Q: The target is a MOSC domain-containing protein from Wenzhouxiangella sp., with this sequence: MLKYVSLLETRAGGGSRQTGARLKDDGTILIEGHDLGPGVDVFLGAGMTEYEWALSIKPPGVRALKMALACDDDVLAALGQRFSGDASADLQPFLDSNDVPYEFWSRLGE

The starting binder is a nanobody, numbered sequentially along its chain rather than by an antibody scheme: EVQLVESGGGLVQAGGSLRLSCVASGIPVILLNVAWYRQPPGNERDWVATINLLTASVADSVKGRFTVSRDNAKNTLYLQMNSLEPEDTATYYCWDRQHQIWGQGTLVTVSS

How does it sit?

A: All structures and binding effects here come from prediction, not laboratory measurement. In CDR1, Ile30 lies against target Leu44, Leu31 against Leu108 and Asn33 against Phe104. In CDR2, Leu53 and Leu54 cover the target's Phe43, Tyr51 and Trp53. The binder's Thr50, Asn52, Ser57 and framework Trp47 meet a helix bearing Gln92, Pro93, Asp96 and Ser97. In CDR3, Arg97 and Gln98 reach target Asp96 and the stretch from Tyr102 to Ser106.

Q: Does the Leu31 to Tyr mutant show enhanced predicted affinity over the start?

A: No, diminished. Leu31 rests on target Leu108 while its backbone hydrogen-bonds to Ser106. With tyrosine, no reliable pose emerges, perhaps because the large ring fits poorly there.

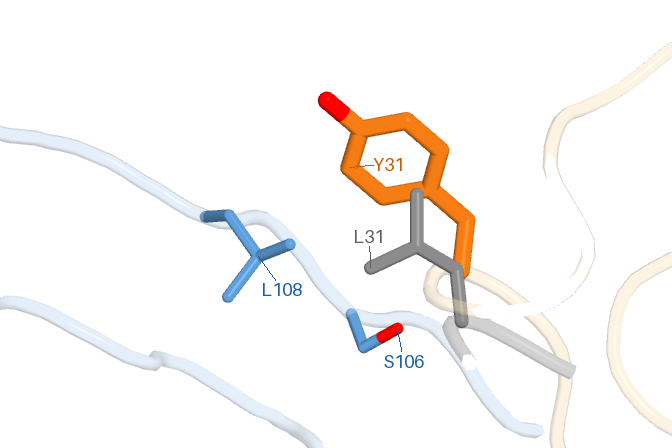
Leu31 to Tyr near Ser106 and Leu108, with the old side chain gray, the new one orange and target residues blue. In every panel, a dashed line is a polar contact in that particular model; the text follows the consensus of the predictions, so the two can differ.

Q: Would Leu31 to Ala with Asn33 to His disrupt modelled binding?

A: Yes, binding is predicted to suffer, and the pose becomes uncertain. Alanine may fall short of target Leu108, while histidine is bulkier than the asparagine against Phe104. Either could be responsible.

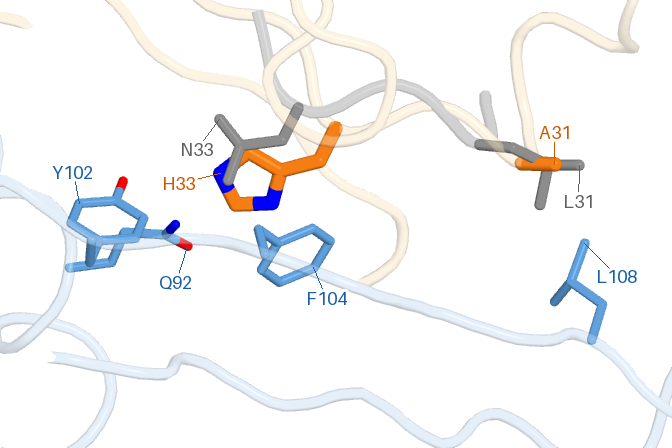
Leu31 to Ala and Asn33 to His, with target Gln92, Tyr102, Phe104 and Leu108.

Q: How would Ser57 to Thr, in CDR2, change the predicted interaction?

A: It would weaken it in the model. Serine sits against target Pro93, and threonine yields no dependable pose. Its extra methyl group may be awkward so close to the helix.

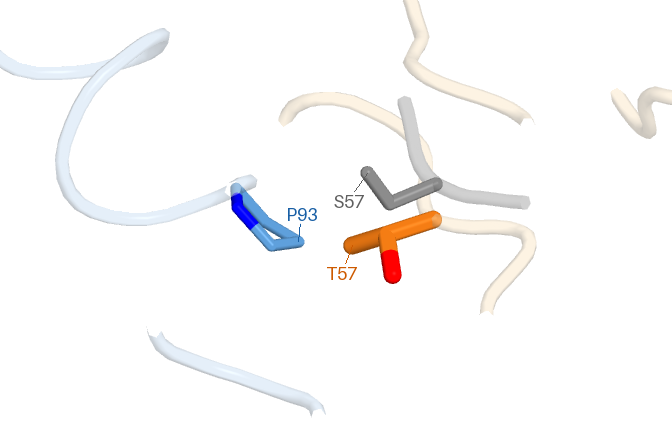
Ser57 to Thr beside target Pro93.

Q: What is the expected affinity change for Arg97 to Glu?

A: A predicted decrease. Arginine forms a salt bridge with target Asp96, hydrogen-bonds to Tyr102 and lies against Tyr102 and Phe104. Glutamate leaves the placement unresolved, plausibly because its negative charge repels Asp96.

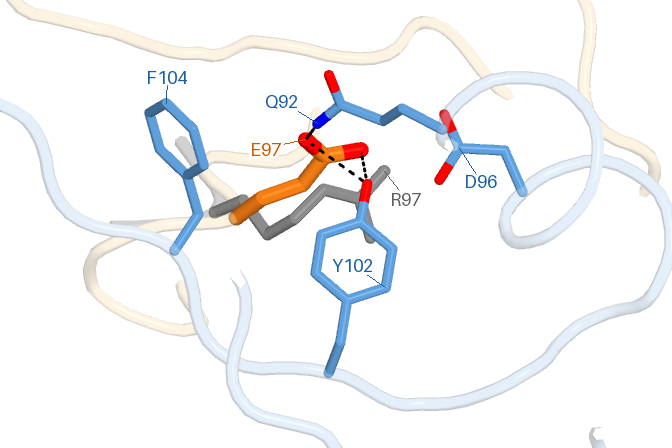
Arg97 to Glu among target Gln92, Asp96, Tyr102 and Phe104.

Q: Is the Arg97 to Asn mutant predicted to bind more tightly than the running best?

A: Yes, more tightly, and it becomes the running best. The salt bridge goes, but asparagine hydrogen-bonds to the backbone of target Tyr102 and Phe104 and nestles against those residues and Glu103. A short, neutral amide can both donate and accept hydrogen bonds, which seems to suit this strand edge better than either charged residue.

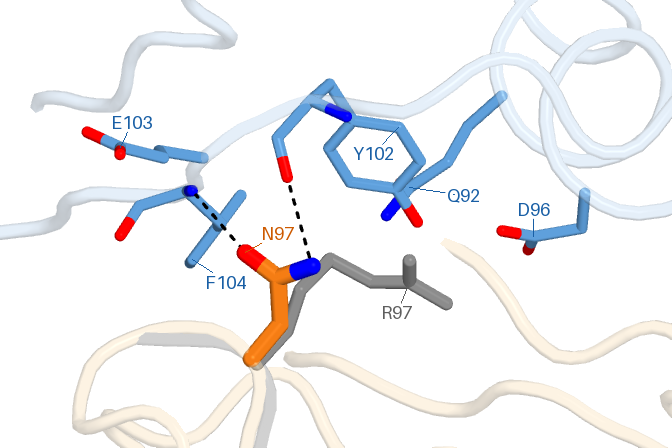
Arg97 to Asn with target Asp96, Tyr102, Glu103 and Phe104.

Q: Does Thr55 to Gln, in CDR2, enhance predicted affinity?

A: No, it comes out comparable and is not kept. Threonine only grazes target Ala89 and Gln92. Glutamine reaches Ala89 and hydrogen-bonds to its backbone, and binder Ile30 picks up target Leu108. The new bond may merely repay the cost of taking an amide out of water.

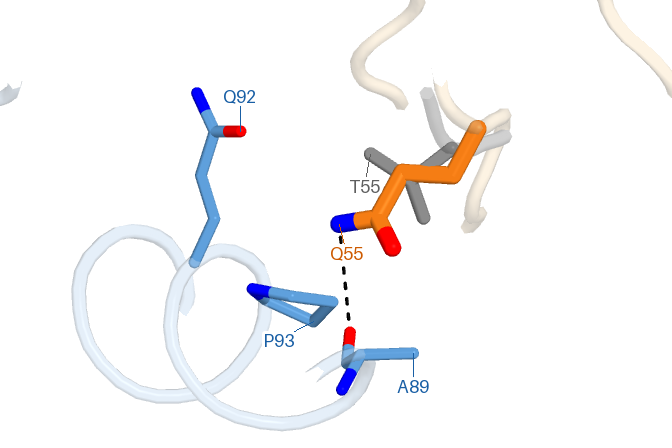
Thr55 to Gln beside target Ala89, Gln92 and Pro93.

Q: Would Leu54 to His disrupt modelled binding?

A: No, it is predicted to enhance binding, and His54 joins Asn97 in the running best. Leucine lies against target Tyr51 and Trp53; histidine keeps Trp53 and hydrogen-bonds to Gln92. Binder Leu53 gains target Leu44, while Gln98 loses Trp105. A polar ring may suit a spot with both aromatic and polar neighbours.

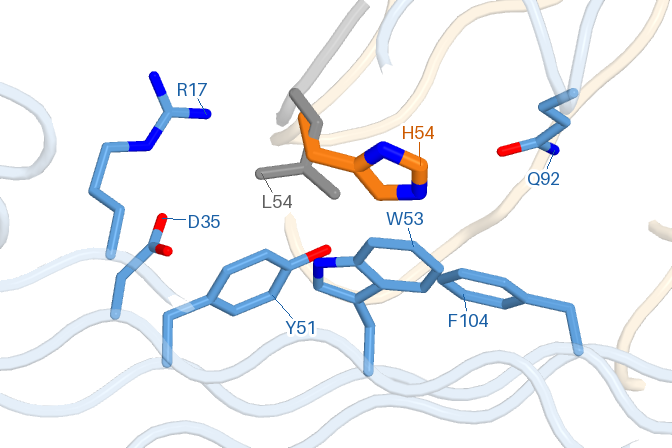
Leu54 to His near target Tyr51, Trp53 and Gln92.

Q: How would Ile30 to Leu change the predicted interaction?

A: It likely wouldn't change it, so isoleucine stays. Ile30 now leans on target Leu108, and leucine, equally large and greasy, does the same. Binder Gln98 loses contact with Phe104 at no apparent cost.

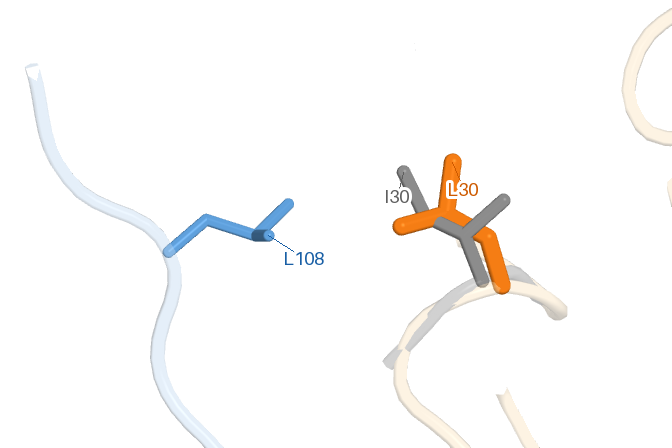
Ile30 to Leu against target Leu108.

Q: What is the expected affinity change for Ser57 to Ala?

A: A predicted drop. Alanine still touches target Pro93, but CDR2 contacts rearrange: His54 trades Gln92 for Asp35, Asn52 loses Phe104, and Thr55 settles on Ala89 and Pro93. Since threonine also fares worse, the position may need serine's hydroxyl and small size together.

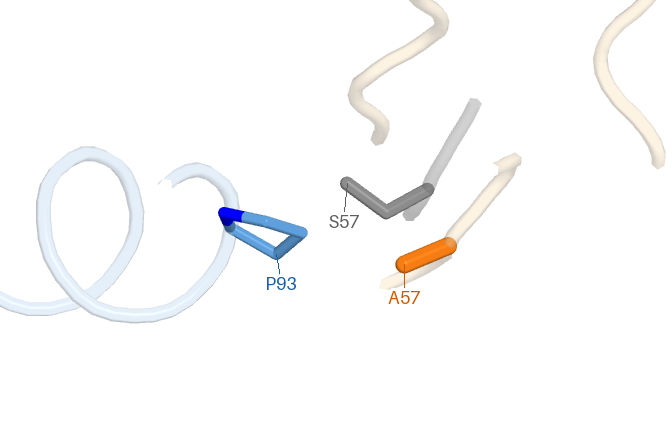
Ser57 to Ala beside target Pro93.

Q: Is the Leu53 to Pro mutant predicted to bind more tightly than the running best?

A: No, modelled binding is essentially unchanged, and leucine stays. Proline retains leucine's contacts with target Leu44 and Tyr51 but gives up Phe43, while binder His54 gains Tyr51. The compact nonpolar ring apparently covers enough of this hydrophobic patch.

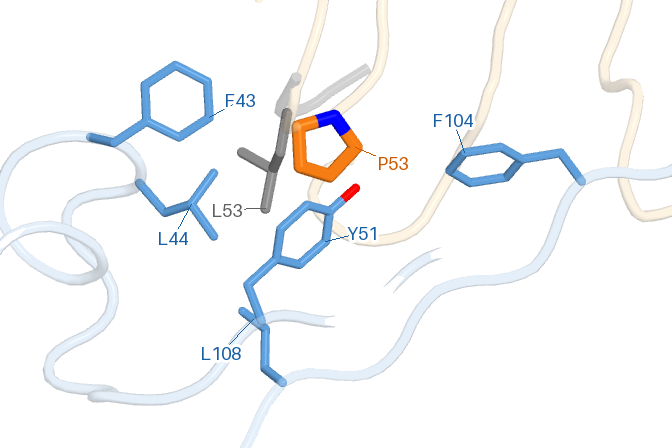
Leu53 to Pro with target Phe43, Leu44 and Tyr51.

Q: Does Leu31 to Gln enhance predicted affinity?

A: No, it diminishes it. The backbone hydrogen bond to target Ser106 survives, but the packing against Leu108 disappears, and binder His54 reaching Tyr51 does not compensate. This suggests that leucine's nonpolar fit matters beyond the backbone bond.

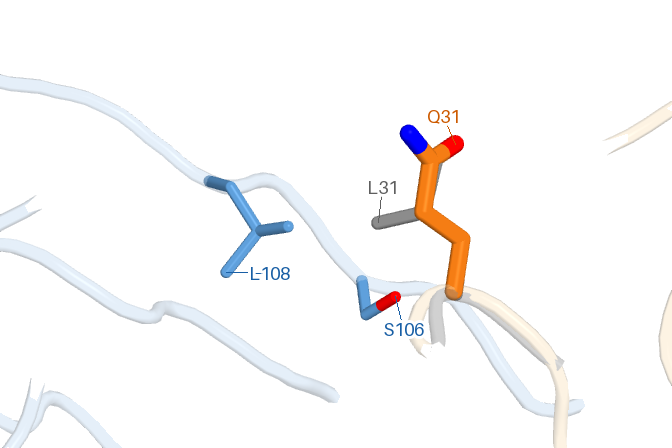
Leu31 to Gln near target Ser106 and Leu108.

Q: Would Ile30 to Val with Thr55 to Gln disrupt modelled binding?

A: No, predicted binding looks undisturbed, and neither substitution is kept. The shorter valine only brushes target Leu44 and Leu108, while glutamine rests on Gln92, which threonine hardly reaches. Binder Gln98 regains Trp105, and His54 loses its bond to Gln92. These changes may cancel, or each may matter little.

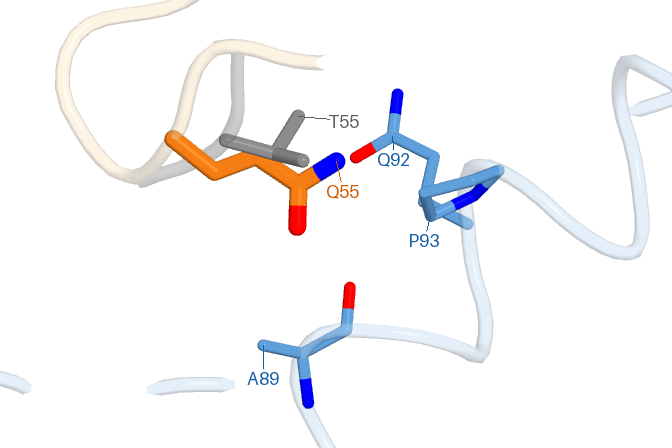
Thr55 to Gln with target Ala89, Gln92 and Pro93.

Q: How would Leu31 to Ile with Thr55 to Ala change the predicted interaction?

A: They would weaken it, and the modelled pose shifts. Isoleucine holds neither target Ser106 nor Leu108, while alanine settles on Ala89. Binder Leu32 meets Leu44 and Tyr51, His54 swaps Gln92 for Arg17, and Asn52 loses Phe104. The result fits a preference for leucine's shape at position 31, though Ala55 could contribute.

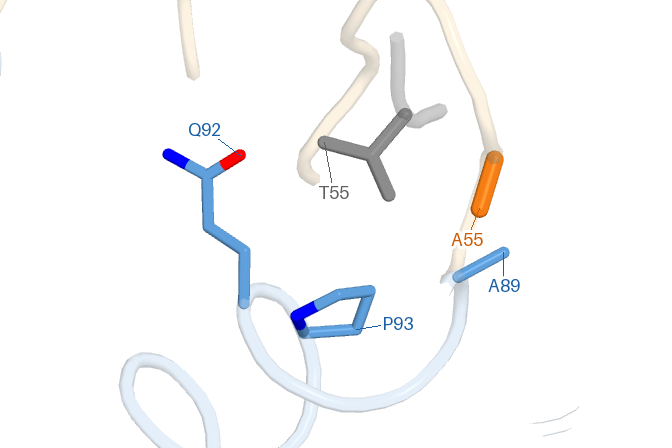
Thr55 to Ala with target Ala89, Gln92 and Pro93.

Q: What is the expected affinity change for Gln98 to Leu with His99 to Asn, both in CDR3?

A: A predicted increase, and both enter the running best. Leucine, like glutamine, lies on target Phe104, and a nonpolar side chain may suit that ring better. Neither residue at position 99 has a lasting target contact, and binder His54 gains Tyr51. The contacts change little and cannot show which substitution helps.

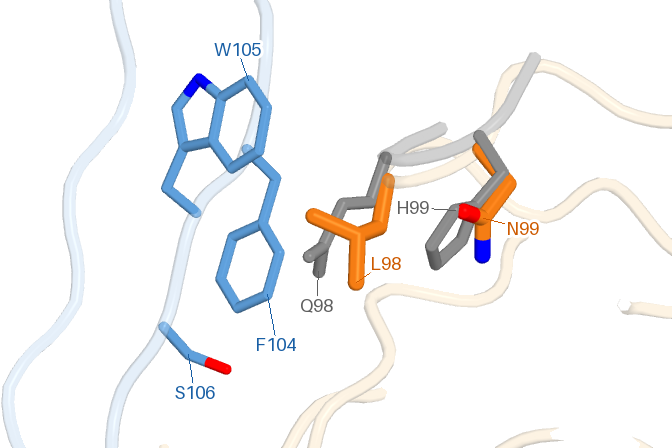
Gln98 to Leu and His99 to Asn near target Phe104, Trp105 and Ser106.

Q: Is the Asn33 to Ile mutant predicted to bind more tightly than the running best?

A: No, predicted binding is far weaker, with no trustworthy pose. In the running best, Asn33 hydrogen-bonds to target Gln92 while touching Phe104. Isoleucine cannot make that side-chain bond, and its branched shape may also fit badly.

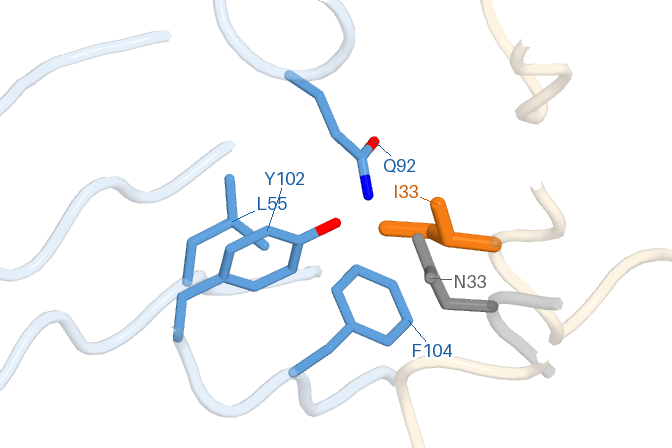
Asn33 to Ile among target Gln92, Tyr102 and Phe104.

Q: Does Leu53 to Met with Ser57 to Leu enhance predicted affinity?

A: No, it is greatly diminished, and the model cannot place the binder with confidence. Leu53 had covered target Leu44 and Tyr51, and Ser57 had met Pro93. Earlier mutants make crowding at position 57 a reasonable suspect, but methionine is not tested alone.

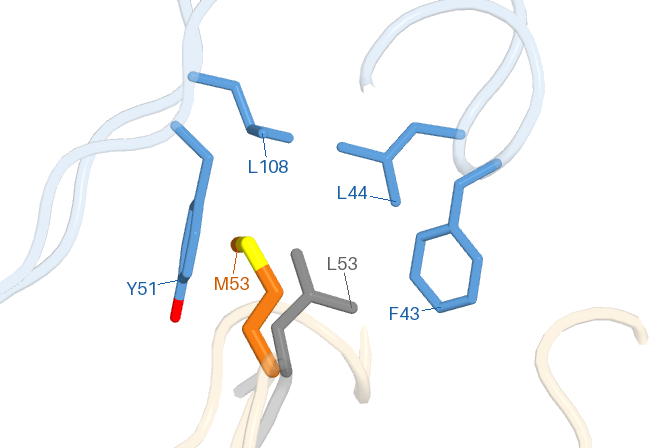
Leu53 to Met, laid onto the earlier design's pose, with target Phe43, Leu44, Tyr51 and Leu108.

Q: Would His54 to Gly with Leu98 to Phe disrupt modelled binding?

A: Yes, the predicted disruption is severe, leaving no convincing pose. Glycine removes the ring that lies on target Tyr51 and Trp53 and may loosen CDR2. Phenylalanine might be too bulky where leucine meets Phe104. The effects cannot be separated.

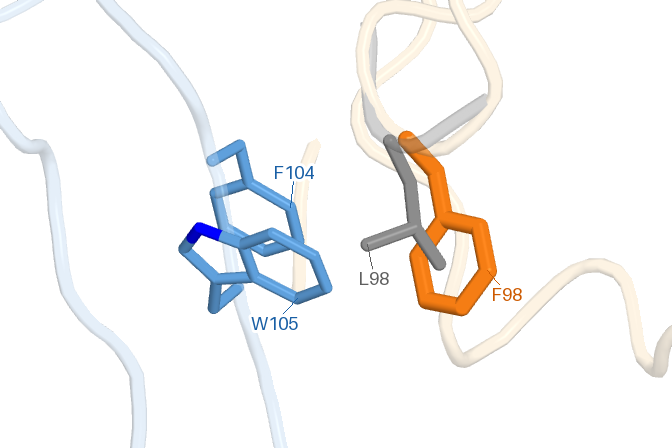
Leu98 to Phe, laid onto the earlier design's pose, near target Phe104 and Trp105.

Q: How would Thr55 to Leu change the predicted interaction?

A: It would strengthen it in the model, making this the running best. Where threonine skims target Ala89 and Gln92, leucine packs against Gln92 and Pro93. Glutamine has the reach but brings no gain, so length combined with nonpolar character probably suits this helix surface.

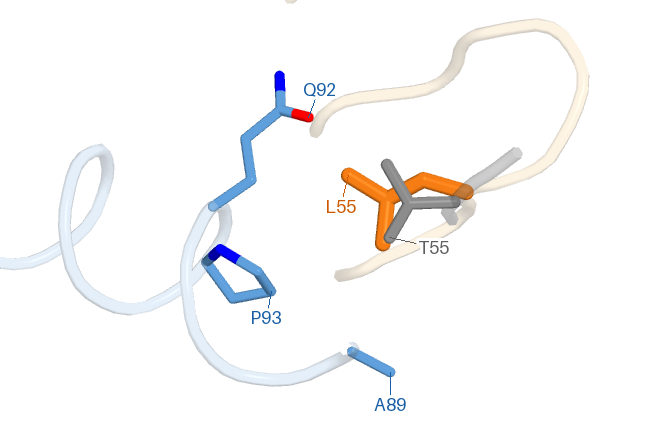
Thr55 to Leu beside target Ala89, Gln92 and Pro93.

Q: What is the expected affinity change for Asn33 to Thr?

A: A large predicted decrease, with no settled pose. Threonine is polar, but it is shorter and branches near the backbone like isoleucine. It probably cannot bond to target Gln92 and touch Phe104 as asparagine does.

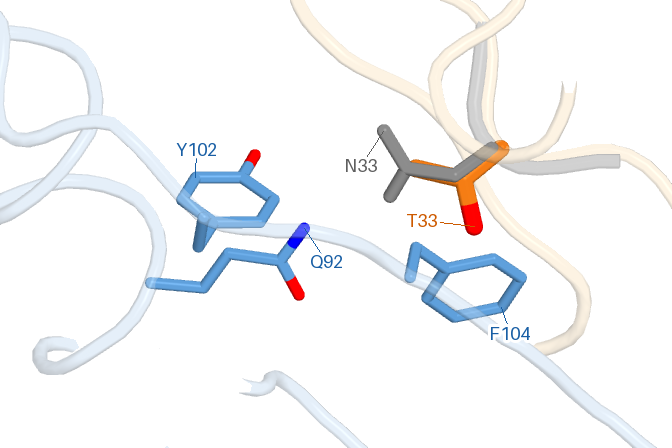
Asn33 to Thr, laid onto the earlier design's pose, with target Gln92, Tyr102 and Phe104.

Q: Which design is best overall?

A: The one carrying Leu54 to His, Thr55 to Leu, Arg97 to Asn, Gln98 to Leu and His99 to Asn. It is predicted to bind far better than the start, with moderate confidence in the interface. Its sequence is: EVQLVESGGGLVQAGGSLRLSCVASGIPVILLNVAWYRQPPGNERDWVATINLHLASVADSVKGRFTVSRDNAKNTLYLQMNSLEPEDTATYYCWDNLNQIWGQGTLVTVSS

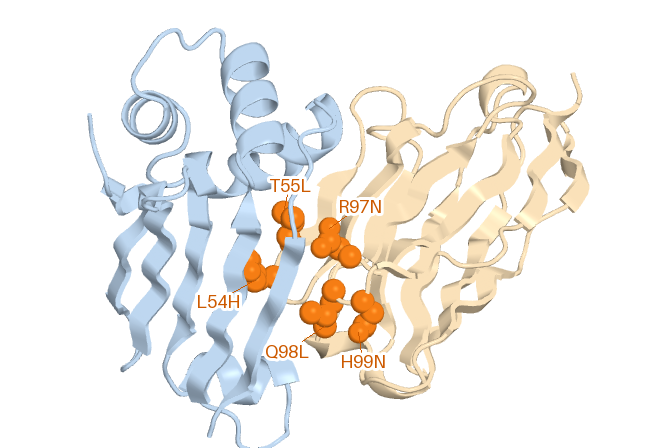
The whole final complex, with the target pale blue, the binder pale orange and side chains that differ from the start as orange spheres.

Q: What does this target want from a binder?

A: The predictions favor short amides at the centre: binder Asn97 bonding to the backbone of target Tyr102 and Phe104, and Asn33 and Asn52 bonding to Gln92 while touching Phe104. Around them, they favor Leu31 on target Leu108, Leu55 on Gln92 and Pro93, and little Ser57 beside Pro93. His54 suits Tyr51 and Trp53, although its bond to Gln92 does not persist. Leu98 on Phe104 is supported only together with Asn99.

Binder positions 30 and 53 tolerate some nonpolar alternatives. Trp47 and Thr50 stay against target Asp96, but their importance is untested. The predictions argue against charge at binder position 97, especially negative charge, against isoleucine or threonine at 33, and against replacing Leu31 or Ser57, even with close chemical relatives.